Side-chain swaps in a minibinder against ureidoglycolate hydrolase

The target was ureidoglycolate hydrolase from Thalassobacter, possibly a single domain of the protein. Its site centred on a short helical stretch near the N-terminus and the adjoining loops and strands. The binder was a helical minibinder of 76 residues. All structures and binding effects were computed, and would need experiments to confirm them.

Target sequence: MSTQILTPRPLRPTDFAPYGDVVELGSDHVLINDGRCKRFSDLSALVAEGGRVGISLFQSEVQALPYSCTLLERHPHGSQCFVPMEGCTTLYIVAEDDAGTPVRPKAFVAHGRQAVNIAANTWHGVLTPLSDGGLYTVIDRVDGGPNLEEYPLGMALTVLPGGGAE

Starting binder: NIKDPNSPKGRRARELHRQALAGIDRISDLEIGSPAWRAERARMIATLREALELAGYLPKDPRGFHRRALKVLEAQ

Predicted starting complex, target first:
């Protein structure tokens, strides 16, 4: 089988905007608790259509580049937020949708201080930690019926180390 | 109040959405703060604002993407 090569980029909010939000420290904040706390408010909104918002833990095995992705999934009725708990670096594979078919996939590497909230109904690869313990808090839709659509890829995506690694 | 995605406004909405996605690709390779980056940022902000006005003509609502991109670009 032939494969499509992806070279990941560092995760940046502008680049990720078609797929979701990057949750990280920014410039805008308010001071609370007598100035002892900076609050960076409303960085992303959760979606849980027809269900409720739940909090789970995912303990995922650490992977290495090169990584072969053979499956994308999406959650039609809810967003999915991944928060690294141990400073895990994370590979995110995402794609646009063309009438139910994932197209134009991209790969990003998030550092351990970046969480993401993947928008509802967005094609993405399974959670793929690249370092550390692979433990994440996950905030997504629970209850309310089926919320998973899987797309086995006819052509695997092979993610190579970024240009800096060469 | 059904909006026709094949009307002139529907066709423009699709084109603006396509332009917004292409703009993400173009700006991703530009150094933040460079003259080229500033020009592309300004074009994208204008594109995204008009896209938001017409997004109701699209069969899939892309306003989540348009709002996210606009918020990030305006903060820079």
């Amino acid at each position: 089988m032939s494969t499509q090569i992806l070279t990941p980029r560092p995760l940046r909010p502008t680049d990720f905007a078609p797929y979701g939000d990057v949750v990280e420290l920014g410039s805008d904040h308010v001071l609370i608790n007598d100035g002892r706390c900076k609050r960076f408010s409303d960085l992303s909104a959760l979606v849980a259509e027809g269900g409720r918002v739940g909090i789970s833990l995912f303990q995922s095995e650490v992977q290495a580049l090169p990584y072969s992705c053979t499956l994308l999934e999406r959650h039609p009725h809810g967003s999915q937020c991944f928060v690294p708990m141990e400073g895990c670096t994370t590979l995110y594979i995402v794609a646009e949708d063309d009438a139910g078919t994932p197209v134009r996939p991209k790969a990003f590497v998030a550092h351990g201080r970046q969480a993401v909230n993947i928008a509802a109904n967005t094609w993405h690869g399974v959670l793929t930690p690249l370092s550390d313990g692979g433990l994440y808090t996950v905030i997504d839709r629970v209850d309310g019926g089926p919320n998973l659509e899987e797309y086995p890829l006819g052509m695997a995506l092979t993610v190579l180390p970024g240009g800096g690694a060469e | 109040n059904i909006k026709d995605p094949n009307s002139p406004k529907g066709r423009r909405a699709r084109e603006l959405h396509r332009q917004a996605l292409a703009g993400i690709d173009r700006i991703s390779d530009l150094e933040i703060g460079s003259p080229a980056w500033r020009a592309e940022r300004a074009r994208m902000i204008a594109t995204l604002r008009e896209a938001l006005e017409l997004a109701g003509y699209l069969p899939k609502d892309p306003r989540g993407f348009h709002r996210r991109a606009l918020k990030v670009l305006e903060a820079q």

In the starting model, the binder's first helix laid L21 and I24 against target P18, while S28 hydrogen-bonded to target R9 and R12. Binder D25 and D29 formed salt bridges with target K106 and R9, respectively. From the third helix, F65 and R68 met target A17 and P18, V72 rested on target P13 and T14, and K60 and K71 reached target D97 and D42. Each mutant was built on the best design so far, the incumbent, and compared with it.

Mutant 1. The binder carrying D29E and F65N was predicted to underperform the incumbent by a wide margin. D29 had paired with target R9, and F65 had packed against target A17 and P18. Glutamate kept the charge but lengthened its reach, while asparagine put a small polar group on a nonpolar patch. No reliable pose emerged, and the two effects could not be separated.

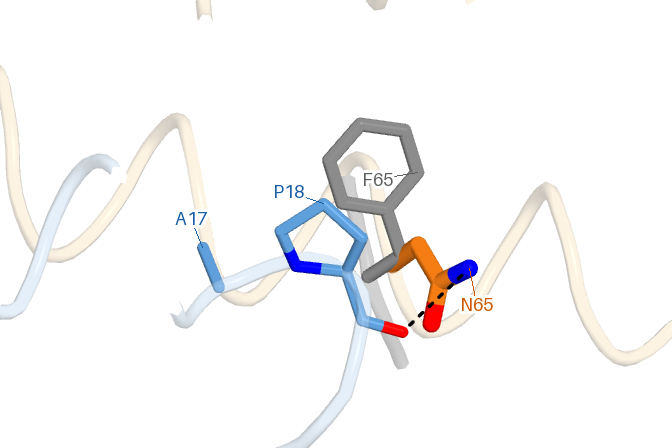
F65N beside target A17 and P18, with the old side chain gray, the new one orange and target residues blue. These views use one predicted model apiece and draw its polar contacts as dashes; the description keeps to bonds found in a majority of the models.

Mutant 2. Under L21I and F65M, the modelled interface became weaker. Both original side chains had touched target P18, from the first and third helices. The replacements were still hydrophobic, so shape may have mattered: isoleucine branches near the backbone, and methionine lacks a flat ring. The mutant could not be placed on the target with confidence.

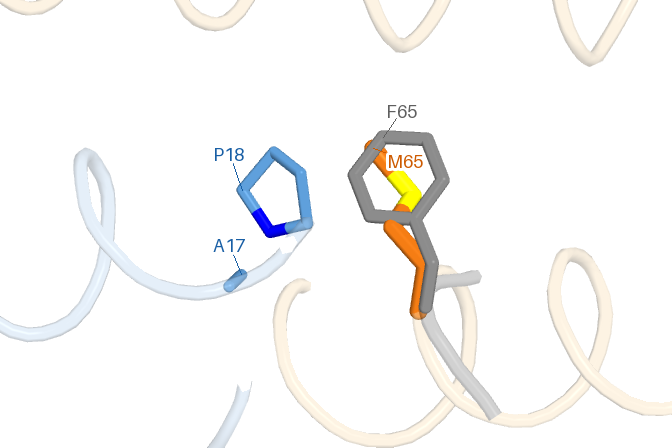
F65M with target A17 and P18.

Mutant 3. For the F65K variant, predicted binding was far worse, with no trustworthy pose. This swap came alone, so the loss traced to position 65. Aromatic rings pack well against proline, and a flexible, charged lysine was probably a poor cover for target A17 and P18.

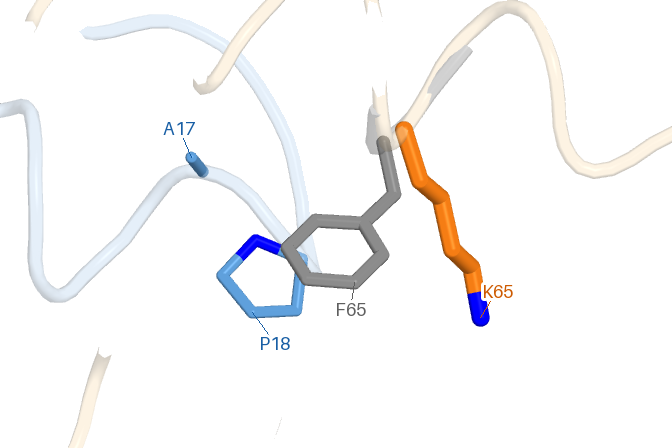
F65K next to target A17 and P18.

Mutant 4. The computed consequence of S28M and R68K was greatly weakened binding. S28 had hydrogen-bonded to target R9 and R12. R68 had hydrogen-bonded to the backbone of target A17 and P18 and lain against G20 and D21. Methionine removed a hydroxyl, and lysine kept the charge without arginine's broad, flat hydrogen-bonding group. Either could have contributed, and the pose was unresolved.

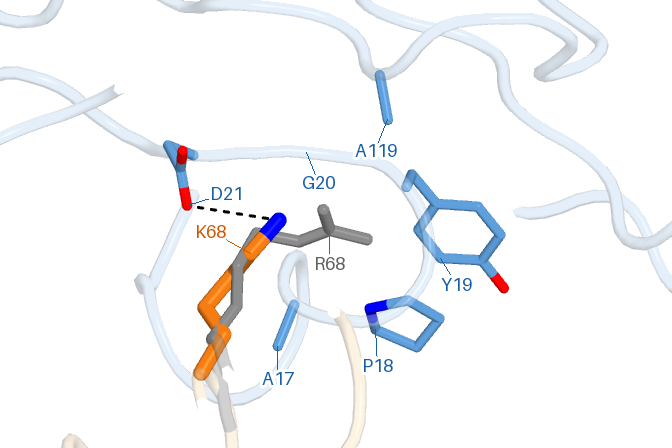
R68K amid target A17 through D21 and A119.

Mutant 5. After R68Q, the binder was expected to hold the target much more loosely than the incumbent did. The model gave no dependable pose. Glutamine can donate hydrogen bonds but is shorter and neutral, which suggested that the backbone carbonyls of target A17 and P18 called for arginine's reach and arrangement of donors.

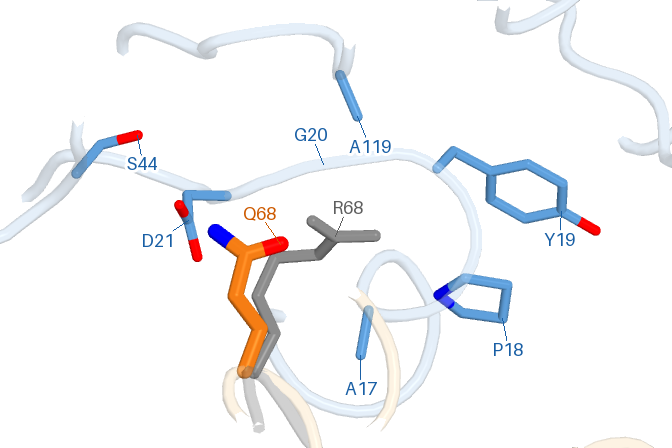
R68Q, laid onto the earlier design's pose, near target A17 through D21, S44 and A119.

Mutant 6. With K3M made, predicted binding was better. Position 3 lay in a loop at the binder's N-terminus, and neither lysine nor methionine touched the target consistently, so the contacts did not explain the gain. This mutant became the incumbent.

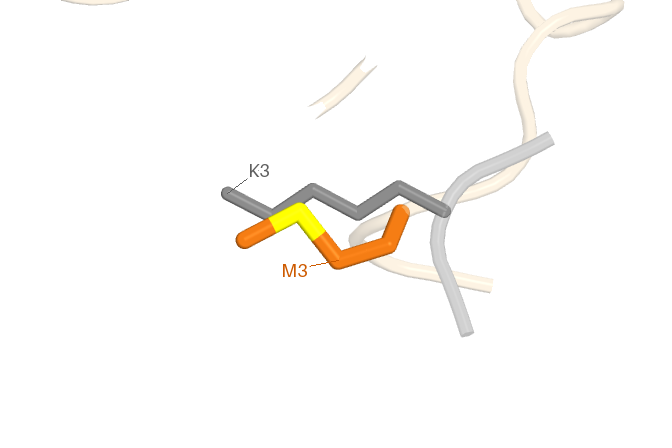
K3M, with no target residue close enough to draw.

Mutant 7. The binder carrying I32P and H66A was computed to outperform the incumbent. Neither loop position 32 nor third-helix position 66 had a lasting target contact, before or after. Elsewhere, binder K60 exchanged its salt bridge with target D97 for one with E49, and binder D61 gained a hydrogen bond to target N121. Proline may have stiffened the loop, or alanine steadied the helix, but neither was tested alone. Both swaps were carried forward.

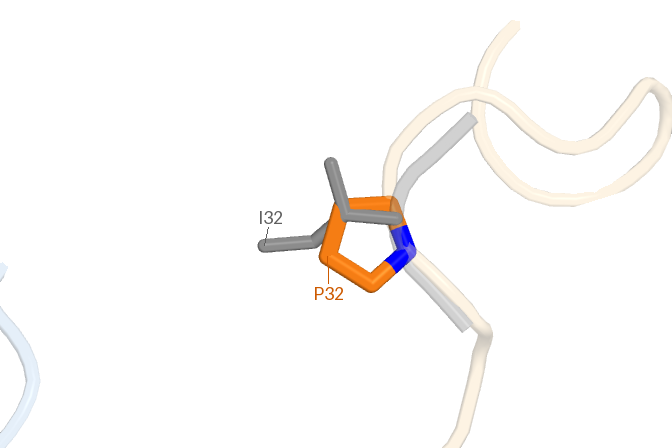
I32P, with no target residue within drawing range.

Mutant 8. Under M44L and P62A, the predicted interface became stronger. Position 44, in the second helix, and position 62, in the third, stayed clear of steady contact with the target. Leucine and alanine both suit helices, so an effect through the binder's own fold was plausible, though the contacts offered no explanation. Both swaps joined the incumbent.

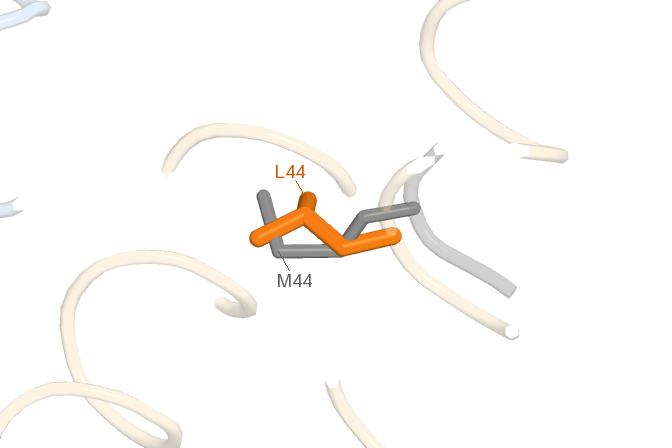
M44L, with no target residue nearby to show.

Mutant 9. For the L21F and K71V variant, modelled binding was about the same. L21 by then touched target E96 as well as P18, and phenylalanine kept both while reaching Y19. Valine lost the hydrogen bond from K71 to the backbone of target D42. A gain may have offset a loss, or both may have mattered little. The incumbent stayed.

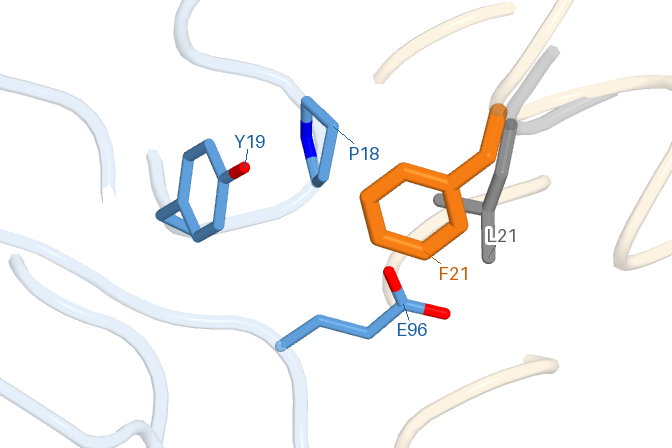
L21F with target P18, Y19 and E96.

Mutant 10. The predicted consequence of L21R and A69V was sharply weakened binding. Arginine might have paired with target E96, but it also brought charge to the nonpolar contact with P18. A69, in the third helix, had only grazed target A17, and a branched valine may have crowded it or strained the helix. Without a credible pose, these remained guesses.

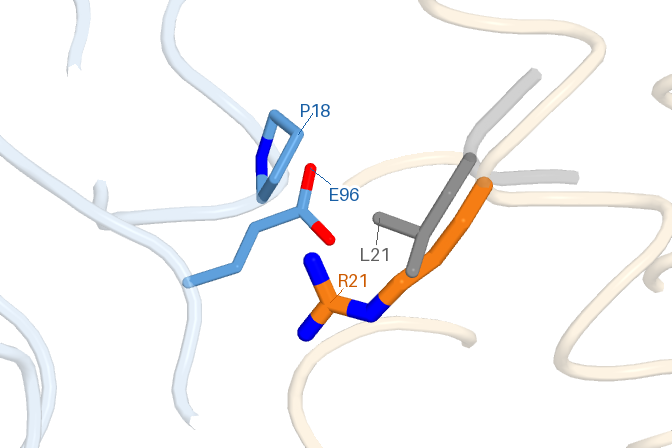
L21R near target P18 and E96.

Mutant 11. After D29L and A69N, the binder was predicted to grip the target far more loosely than the incumbent did. Leucine could not keep the salt bridge from D29 to target R9, and asparagine put a polar group with little liking for helices beside target A17. No firm placement was found, and neither swap could be singled out.

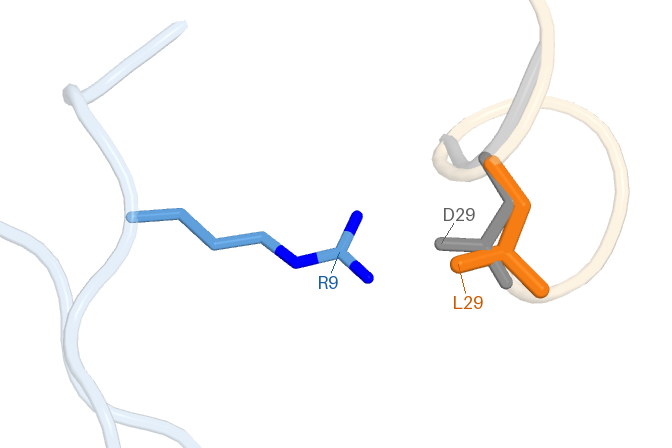
D29L, laid onto the earlier design's pose, beside target R9.

Mutant 12. With D29K and R68H made, binding was expected to be much poorer. Lysine reversed the charge facing target R9, and histidine was probably too short to reproduce the bonds from R68 to the backbone of target A17 and P18. The pose was again uncertain.

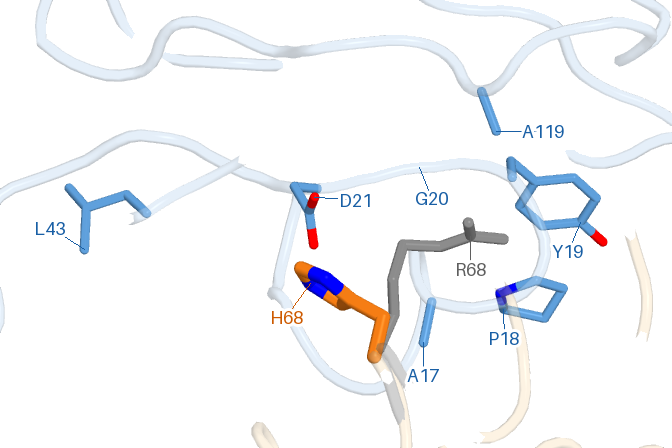
R68H, laid onto the earlier design's pose, among target A17 through D21, L43 and A119.

Mutant 13. The binder carrying F65Y was predicted to fall far short of the incumbent, and it lacked a convincing pose. Tyrosine kept the ring that had covered target A17 and P18, adding only a hydroxyl. Together with the earlier swaps here, this suggested a snug nonpolar fit with little tolerance for a different shape or a polar group.

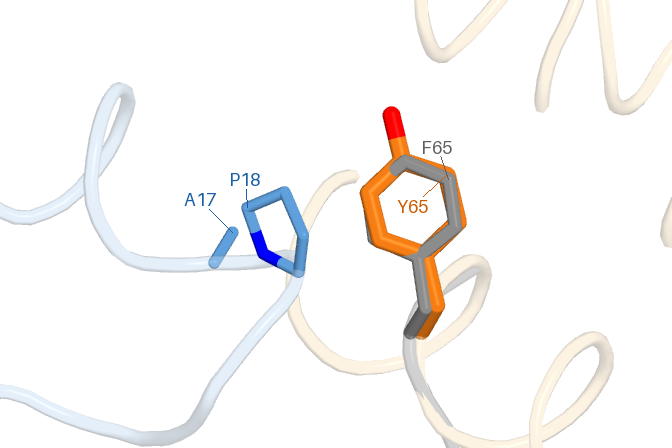
F65Y against target A17 and P18.

Mutant 14. Under D61Q and R68F, the computed interface became much weaker. The binder took a different pose, giving up the hydrogen bonds from D61 to target N121 and from R68 to target A17 and P18. Instead, Q61 touched target P161 and G163, bonding to the latter's backbone, and F68 lay on target T158 and L160. These contacts near the target's C-terminus apparently did not make up for the original ones.

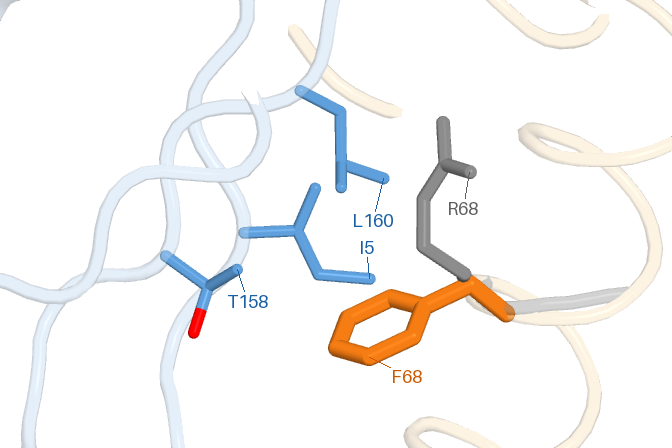
R68F, with the old binder laid onto the new pose, near target I5, T158 and L160.

Mutant 15. For the D25S and F65R variant, predicted binding was far worse. Serine removed the charge that had paired with target K106, and arginine, like lysine earlier, brought charge to target A17 and P18. With no settled pose and another swap at position 65, the worth of D25 stayed unknown.

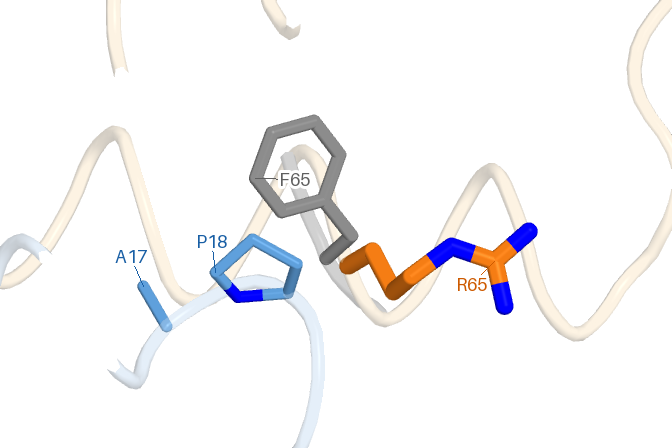
F65R alongside target A17 and P18.

The best design was mutant 8, carrying K3M, I32P, M44L, P62A and H66A. It was predicted to bind far better than the start, with a confidently modelled interface, although none of the swapped residues made steady contact with the target.

Final binder: NIMDPNSPKGRRARELHRQALAGIDRISDLEPGSPAWRAERARLIATLREALELAGYLPKDARGFARRALKVLEAQ

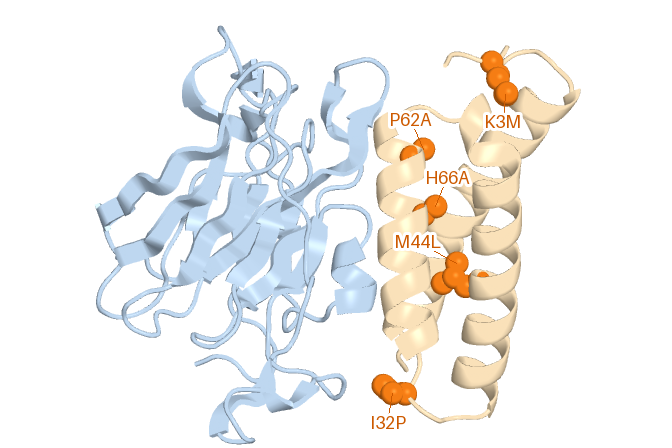
The final complex, with the target pale blue, the binder pale orange and side chains that differ from the start as orange spheres.

The predictions favored a binder built around target A17 and P18, with phenylalanine at position 65 for packing and arginine at 68 for backbone hydrogen bonds. Lone swaps supported both choices, and even tyrosine at 65 was best avoided. On evidence from paired swaps only, they favored leucine or phenylalanine at 21, a small alanine at 69, serine at 28, and aspartates at 25 and 29 facing target K106 and R9. K71 appeared replaceable, at least alongside L21F. Hydrophobic I24 and V72, and the polar contacts from K60, D61 and Q76 to target E49, N121 and T14, completed the interface without being tested individually. Overall, the models favored keeping charged and polar side chains off the nonpolar patch, preserving the central contacts and seeking gains in the surrounding helices and loops.